The starting design was a nanobody (VHH) of 123 residues, modelled against a mostly helical surface of a DUF2218 domain-containing protein from Alphaproteobacteria. All structures described here were predicted by computer, and every outcome was calculated from the modelled interface rather than measured.

Target sequence: MISTARLETPNASKYLQQLCKHFAHKVEVRFDETEGHCALPPGPAVLRADADGLTVQVEAEDAKGLIQARFVIDSHLVTFAFREGFTGLDWSRP

Starting nanobody: QLQLVESGGGLVQPGGSLRLSCEASGFTVSDYLMGWYRQAPGKQRELVAFILDDGDTDYADSVKGRFTISRDNAKNTVYLQMNSLRPEDTAIYYCAKINLGVYPPPGYGYDYWGKGTPVTVSS

This is the structural model for those sequences.
Amino acid sequence: MISTARLETPNASKYLQQLCKHFAHKVEVRFDETEGHCALPPGPAVLRADADGLTVQVEAEDAKGLIQARFVIDSHLVTFAFREGFTGLDWSRP
Amino acid sequence: QLQLVESGGGLVQPGGSLRLSCEASGFTVSDYLMGWYRQAPGKQRELVAFILDDGDTDYADSVKGRFTISRDNAKNTVYLQMNSLRPEDTAIYYCAKINLGVYPPPGYGYDYWGKGTPVTVSS
């Protein structure tokens, strides 16, 4: 099951790198300033940053895992993207 | 038992400086995301600065260049150095342990807050 969301922001690369650096202390991660791959416990997350925004894709084996993956991303961005007034991503339905 | 004890607040003139301290017990500050929040009368609590477990920091735009968050791991203490203080910085300042995790519950906890230290910037 896959879910995708996008945050429109000029700070996309900043948030990608903050997320990936933080996740790298906990799970296997590879990233640069425009792309990140994180082996989150529910399943893989892929992050992509461009000049206008941050795109996040999460994958899990079931609905509960997908909800957990979305929560991980949203809860971290509440802190890292606090200057955006962030309250959650608008995730696609699987 | 977890405890966060803030100190260093007080009355200061505009343009002055204060250093707030947050001494933690029951956990190691360098293992967590630590933050300073503030709440002025009649306003919502707002994040002022945070320091990650790897030492990276970030700041609210209203305080960037004037405030510095740091920590002393040997003293298990987080600091907020506040320079060029303005009347709009008047608030109660709270230290917080911000719980973030990548594992599903039950390993995910709520944030933990100190009782706060008041700061008044007034001539």

Residues are numbered sequentially along each chain, not by an antibody convention. The nanobody's Leu33 in CDR1, Leu47 in the framework, and Phe50 and Leu52 in CDR2 covered a largely nonpolar patch formed by the target's Thr79, Phe80 and Phe82. Nearby, nanobody aspartates formed salt bridges with basic target residues: Asp54 and Asp56 with Lys21, Asp58 with Lys14 and Arg83, and Asp61 with Arg83. From CDR3, Leu100 rested on the target's His76, Val102 on its Phe23, Lys26, Pro41 and Val72, Tyr103 on Pro41, Pro104 on Gln68, and Tyr108 on Phe71.

Each variant made one change to the current lead, meaning the best design up to that point, and was compared with it.

## Isoleucine at position 53

Isoleucine in place of Asp53, in CDR2, gave a better predicted binder. The aspartate had only grazed the target's His22 and His25, whereas isoleucine packed against His25, probably offering the ring a more suitable surface than a small, strongly hydrated carboxylate could. In CDR3, Ile98 gained contact with the target's Thr79, and Leu100 gained packing and a backbone hydrogen bond with its His22. This variant became the current lead.

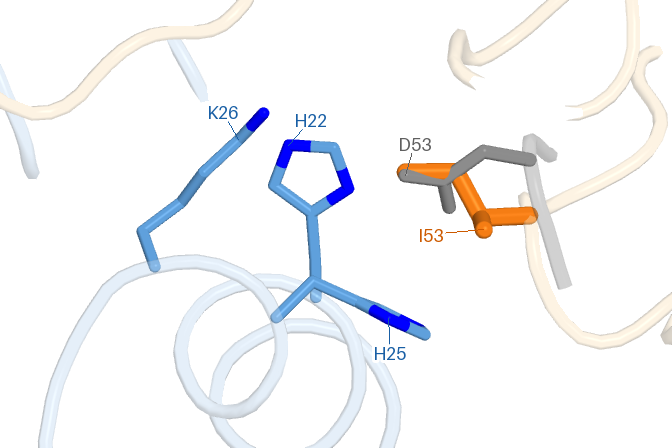
Isoleucine (orange) in place of Asp53 (gray), with the target's His22, His25 and Lys26 in blue. These views use one predicted model apiece and draw its polar contacts as dashes; some don't hold up in repeat predictions, and the text doesn't count them.

## Tyrosine at position 58

With tyrosine in place of Asp58, in CDR2, the nanobody underperformed in silico. The aspartate had formed salt bridges with the target's Lys14 and Arg83 and a hydrogen bond with its Gln18; tyrosine lay against Phe82 instead. The pose shifted, separating nanobody Leu33, Leu47 and Phe50 from target Thr79, Phe82 and Phe80, respectively. Nanobody Asp54 took over Lys14 and Gln18, and Tyr32 reached the target's His25, but these gains apparently did not make up the loss.

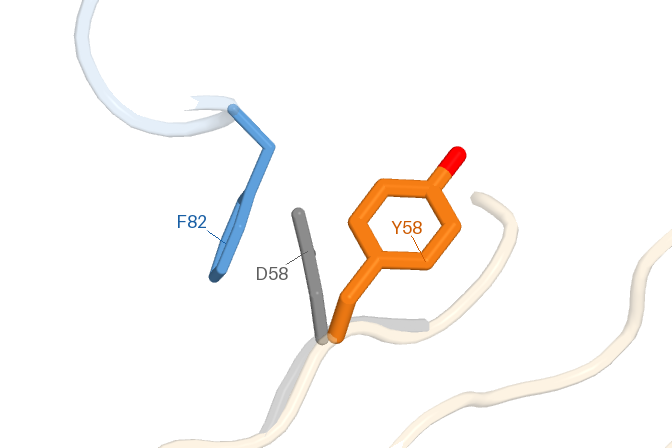
Tyrosine in place of Asp58 beside the target's Phe82, with the previous nanobody superimposed on the new pose.

## Methionine at position 52

Methionine in place of Leu52, in CDR2, was computed to be highly favorable. Leucine had packed against the target's Phe80, and methionine kept that contact while extending to Gln18 and His22. Its longer, unbranched side chain seems to have filled space between two helical segments of the target that leucine could not span. The change was carried forward with Ile53.

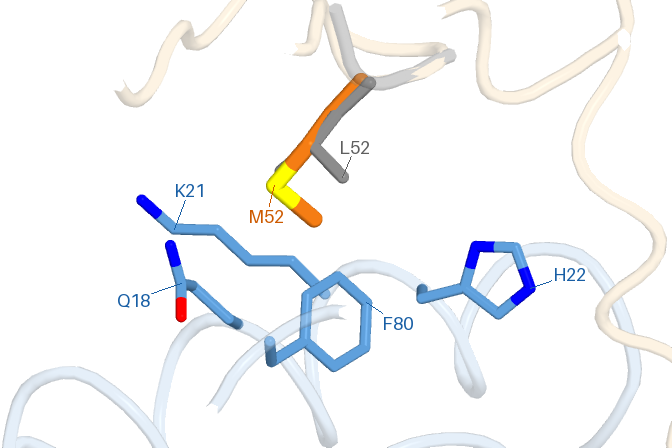
Methionine in place of Leu52, among the target's Gln18, Lys21, His22 and Phe80.

## Lysine at position 98

The variant with lysine in place of Ile98, in CDR3, outperformed the current lead in silico. Isoleucine had rested on the target's Thr79, which lysine scarcely reached. Nanobody Leu100 gained a backbone hydrogen bond to the target's His76, while framework Ala60 lost contact with target Phe82 and Asp61 lost its salt bridge to Arg83. A better seating of CDR3 may have contributed, but the lysine's own contacts did not explain the gain. Lys98 joined Met52 and Ile53 in the current lead.

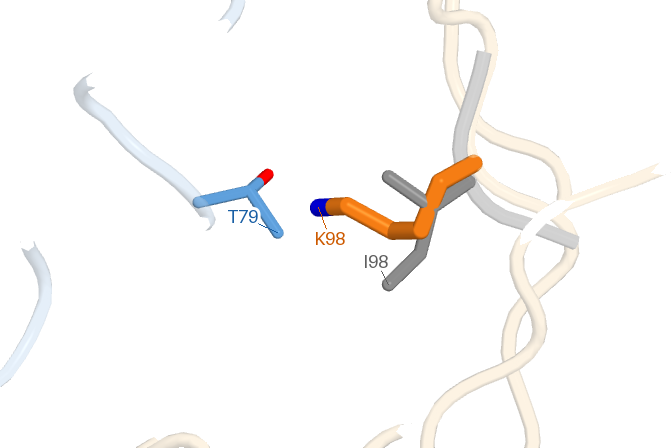
Lysine in place of Ile98, near the target's Thr79.

## Isoleucine at position 103

Isoleucine in place of Tyr103, in CDR3, left predicted binding about the same. The tyrosine had lain against Pro41 in a target loop, and the smaller isoleucine made only glancing contact there. The neighbouring nanobody residue, Pro104, gained packing on the target's Phe71 and Val72. Either this offset the loss or the ring had contributed little. Tyr103 was retained.

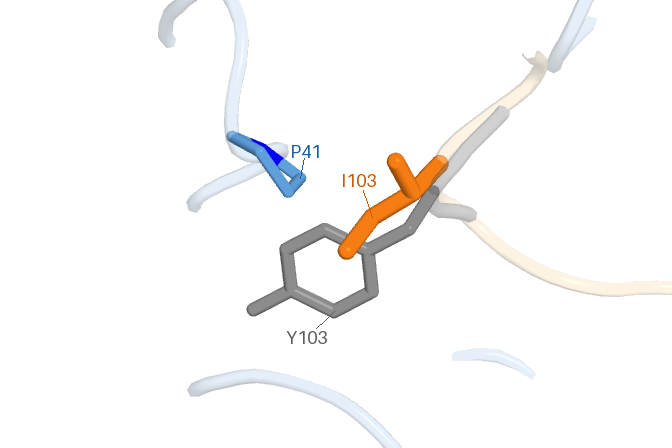
Isoleucine in place of Tyr103, beside the target's Pro41.

## Serine at position 53

Serine in place of Ile53 produced a poorer predicted binder. Packing against the target's His25 gave way to a hydrogen bond with the same residue, and nanobody Met52 gained contact with target Lys21. A hydrogen bond that competes with water often brings little net benefit, and this one was probably worth less than the nonpolar contact it replaced.

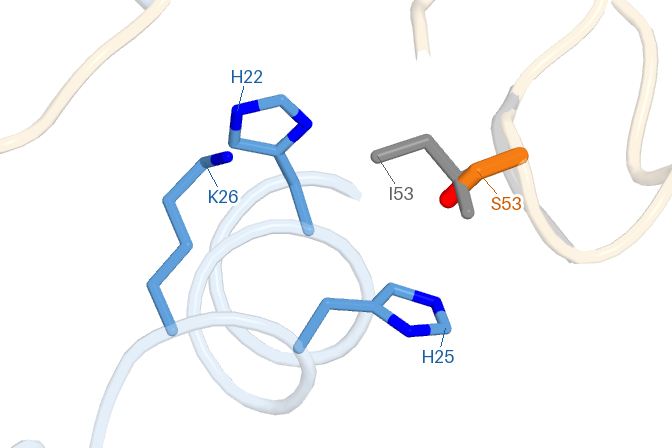
Serine in place of Ile53, with the target's His22, His25 and Lys26.

## Glutamine at position 53

A nanobody with glutamine in place of Ile53 was expected to be a weaker binder than the current lead. Glutamine still packed against the target's His25, and nanobody Met52 again reached target Lys21, so the contacts alone did not account for the decline. One possibility is that partly shielding a polar amide from water carried a cost that isoleucine avoided.

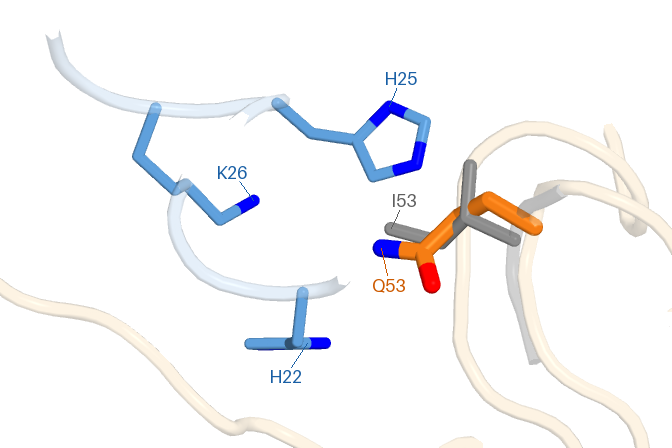
Glutamine in place of Ile53, alongside the target's His22, His25 and Lys26.

## Glutamate at position 50

Glutamate in place of Phe50, in CDR2, was computed to be strongly unfavorable. The phenyl ring had packed against the target's Thr79, Phe80 and Phe82, all of which glutamate merely brushed. Nanobody Met52 also lost the target's His22, although Asp61 regained its salt bridge with target Arg83. The likely cause of the decline was the removal of aromatic packing, compounded by a charge placed beside a nonpolar patch.

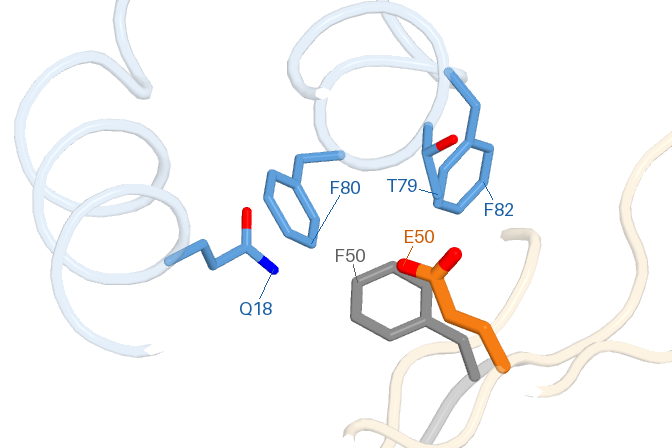
Glutamate in place of Phe50, with the target's Gln18, Thr79, Phe80 and Phe82.

## Isoleucine at position 58

Putting isoleucine in place of Asp58 made a far poorer predicted binder. Isoleucine touched the target's Phe80 but could not reproduce the salt bridges to Lys14 and Arg83 or the hydrogen bond to Gln18. The nanobody moved on the target, its Leu33 leaving Thr79 and its Phe50 leaving Phe80 and Phe82. As with tyrosine, removing the carboxylate appeared to disturb the adjacent packing as well.

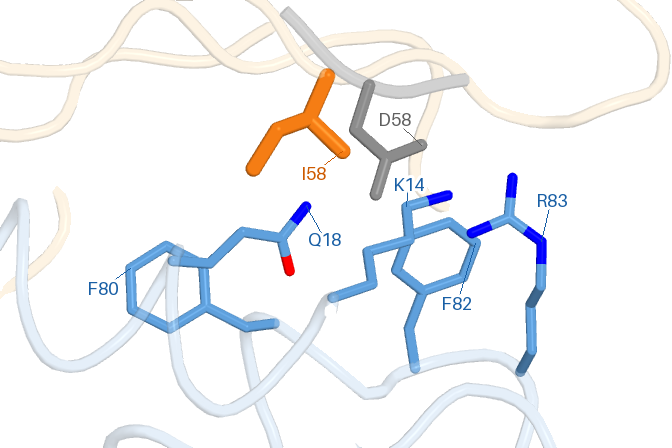
Isoleucine in place of Asp58, with the target's Lys14, Gln18, Phe80, Phe82 and Arg83.

## Tyrosine at position 50

The variant carrying tyrosine in place of Phe50 underperformed in silico. Its ring stayed on the target's Thr79, Phe80 and Phe82, and it added a hydrogen bond to Gln18. However, nanobody Asp58 lost its own hydrogen bond to that glutamine, and Met52 lost contact with the target's His22. The extra hydroxyl may therefore have competed with interactions that its neighbours already made.

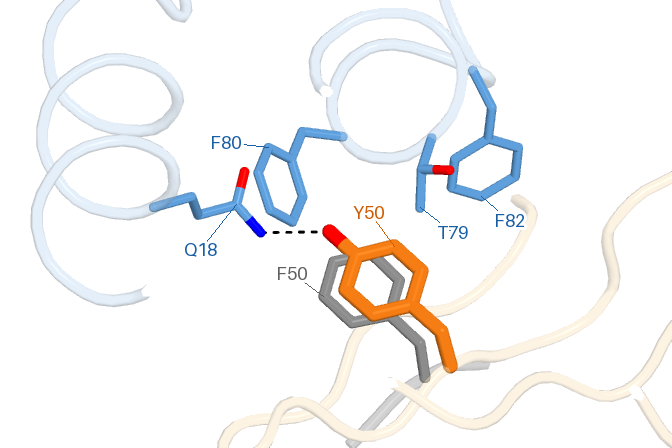
Tyrosine in place of Phe50, among the target's Gln18, Thr79, Phe80 and Phe82.

## Aspartate at position 103

Aspartate in place of Tyr103 was computed to be roughly neutral. Packing against the target's Pro41 dwindled to a marginal contact, this time with no gain elsewhere. Since both a nonpolar and an acidic replacement were tolerated, the tyrosine's contact probably mattered little. The current lead was unchanged.

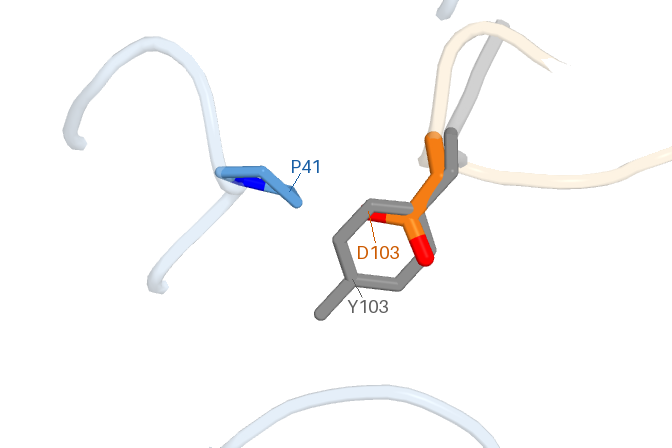
Aspartate in place of Tyr103, near the target's Pro41.

## Isoleucine at position 100

With isoleucine in place of Leu100, in CDR3, the design was expected to be a weaker binder. Leucine had packed against the target's His22, His76 and Thr79, with backbone hydrogen bonds to the histidines. Isoleucine lost the Thr79 contact and the bond to His76, although nanobody Pro104 picked up target Phe71. The residues are isomers, which points to shape as the cause: branching next to the backbone may have fitted this site less well.

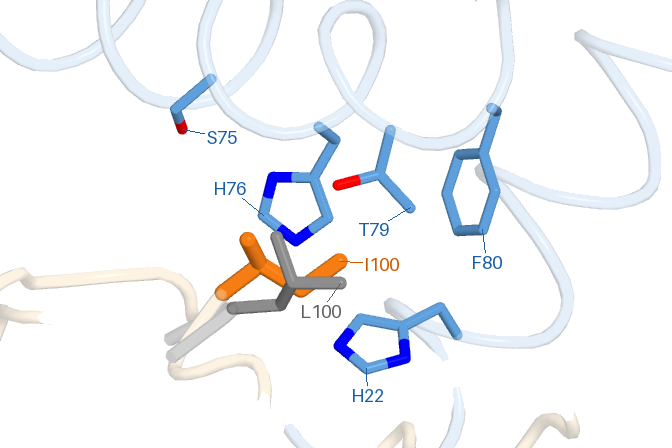
Isoleucine in place of Leu100, with the target's His22, Ser75, His76, Thr79 and Phe80.

## Serine at position 104

Serine in place of Pro104, in CDR3, made no appreciable difference in silico. Proline had leaned on the target's Gln68, whereas serine found no consistent partner. Neither that contact nor the backbone restraint imposed by the proline ring appeared to be important, and the change was not adopted.

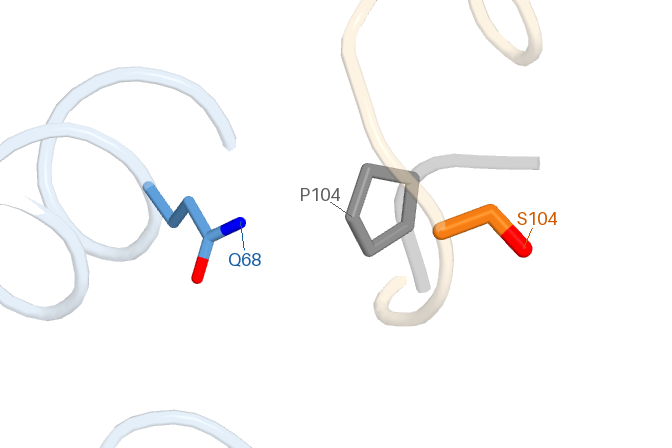
Serine in place of Pro104, near the target's Gln68.

## Histidine at position 53

Histidine in place of Ile53 was computed to be unfavorable. It kept the packing on the target's His25 and extended it to His22, so lost contact was not the explanation. Taken with aspartate, serine and glutamine, the result suggested that nonpolar character, or isoleucine's particular shape, mattered more here than reach.

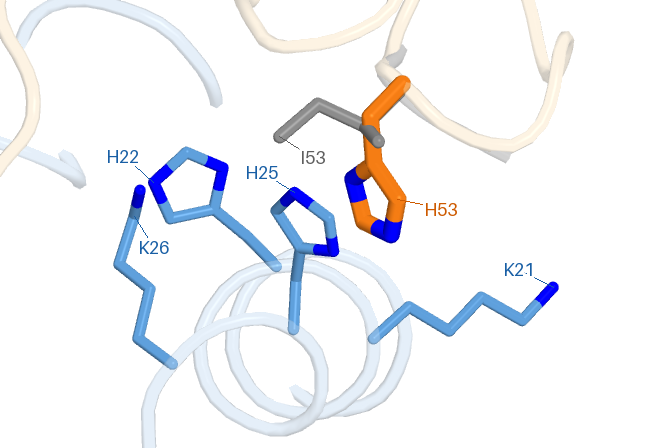
Histidine in place of Ile53, with the target's Lys21, His22, His25 and Lys26.

## Leucine at position 58

The variant with leucine in place of Asp58 underperformed by a wide margin in silico. Leucine packed against the target's Phe80 and Phe82, giving up the polar links to Lys14, Gln18 and Arg83. Nanobody Phe50 lost those same phenylalanines, and Leu33 lost target Thr79. A restored salt bridge from nanobody Asp61 to Arg83 and a new contact from Leu100 to target Ser75 did not compensate. Leucine seemed to displace existing packing while sacrificing charge complementarity.

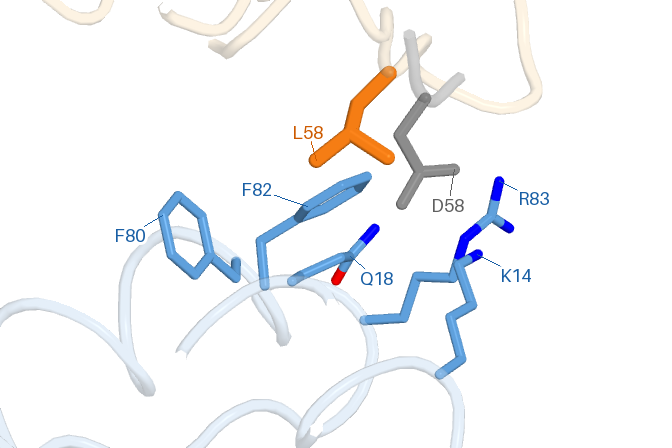
Leucine in place of Asp58, among the target's Lys14, Gln18, Phe80, Phe82 and Arg83.

## Glutamate at position 104

Glutamate in place of Pro104 gave a predicted binder on a par with the current lead. Proline's packing on the target's Gln68 was replaced by a hydrogen bond to that residue and a salt bridge with Lys64. These interactions may only have repaid the cost of desolvating and ordering flexible side chains. Pro104 was kept.

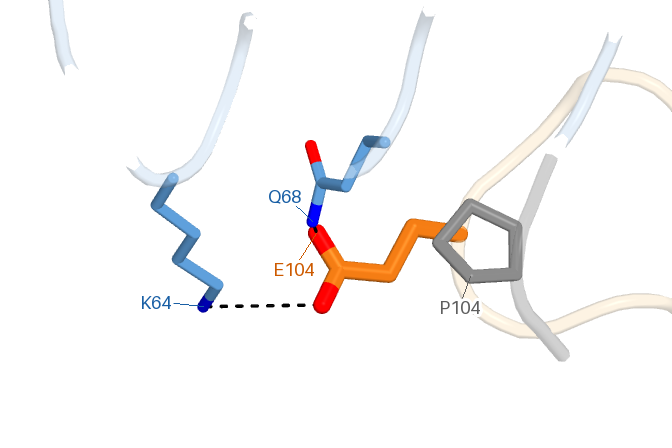
Glutamate in place of Pro104, beside the target's Lys64 and Gln68.

## Tryptophan at position 50

Tryptophan in place of Phe50 was expected to make a much weaker binder. The larger ring stayed on the target's Phe80 and reached Gln18, but no longer packed against Thr79 or Phe82, and nanobody Asp58 came into contact with the latter. Aromatic character was evidently insufficient, and the indole was probably too bulky to lie as the phenyl ring had.

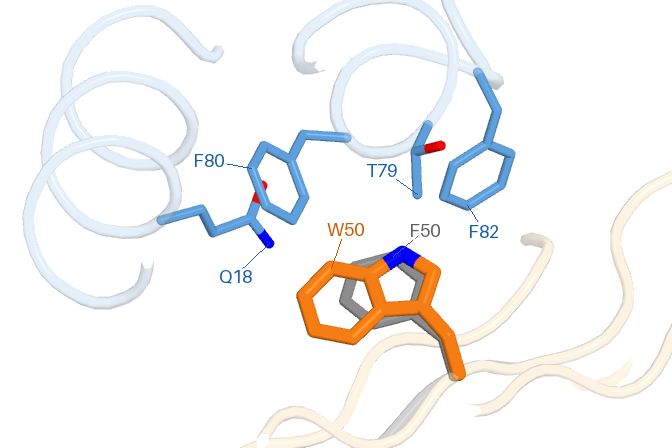
Tryptophan in place of Phe50, with the target's Gln18, Thr79, Phe80 and Phe82.

## The resulting design and the target's preferences

The best design of the series combined methionine in place of Leu52, isoleucine in place of Asp53 and lysine in place of Ile98. It was a far better predicted binder than the starting nanobody, and its interface was modelled with confidence.

Its sequence was: QLQLVESGGGLVQPGGSLRLSCEASGFTVSDYLMGWYRQAPGKQRELVAFIMIDGDTDYADSVKGRFTISRDNAKNTVYLQMNSLRPEDTAIYYCAKKNLGVYPPPGYGYDYWGKGTPVTVSS

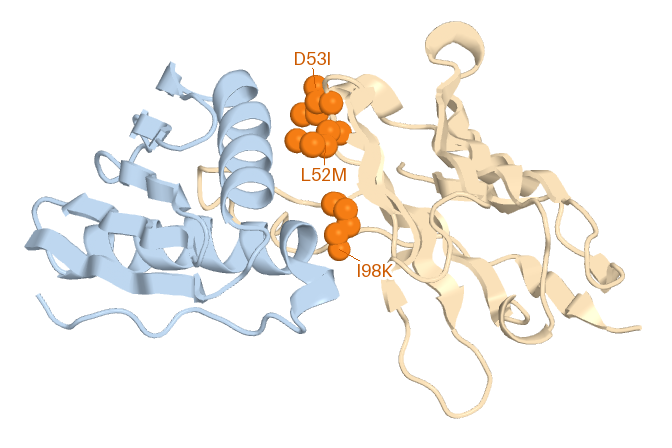
The whole complex, with the target in pale blue, the nanobody in pale orange and the side chains that differ from the start as orange spheres.

The predictions favored a binder that covered the target's Thr79, Phe80 and Phe82 with closely fitted nonpolar side chains and met the adjacent basic residues with negative charge. CDR2 carried much of this interface. The preferred residues there were phenylalanine at 50 on the nonpolar patch, methionine at 52 reaching from the target's Phe80 to Gln18 and His22, isoleucine at 53 against its His25, and aspartate at 58 engaging its Lys14, Gln18 and Arg83.

In CDR3, the models preferred leucine at 100, against the target's His22, His76 and Thr79, and lysine over isoleucine at 98, for reasons that remained unclear. Positions 103 and 104 tolerated the replacements tried without benefiting from them. The nanobody's Leu33, Leu47, Asp56, Tyr59 and Val102 also contacted the target but were not varied.

Above all, the predictions argued against an aliphatic residue at binder position 58 and against glutamate or tryptophan at 50. Smaller but clear penalties attended tyrosine at either position, polar residues at 53 and the β-branched isoleucine at 100. Added contacts were not enough in themselves, and the largest computed gain came from a side chain that extended its packing while leaving its neighbours' interactions intact.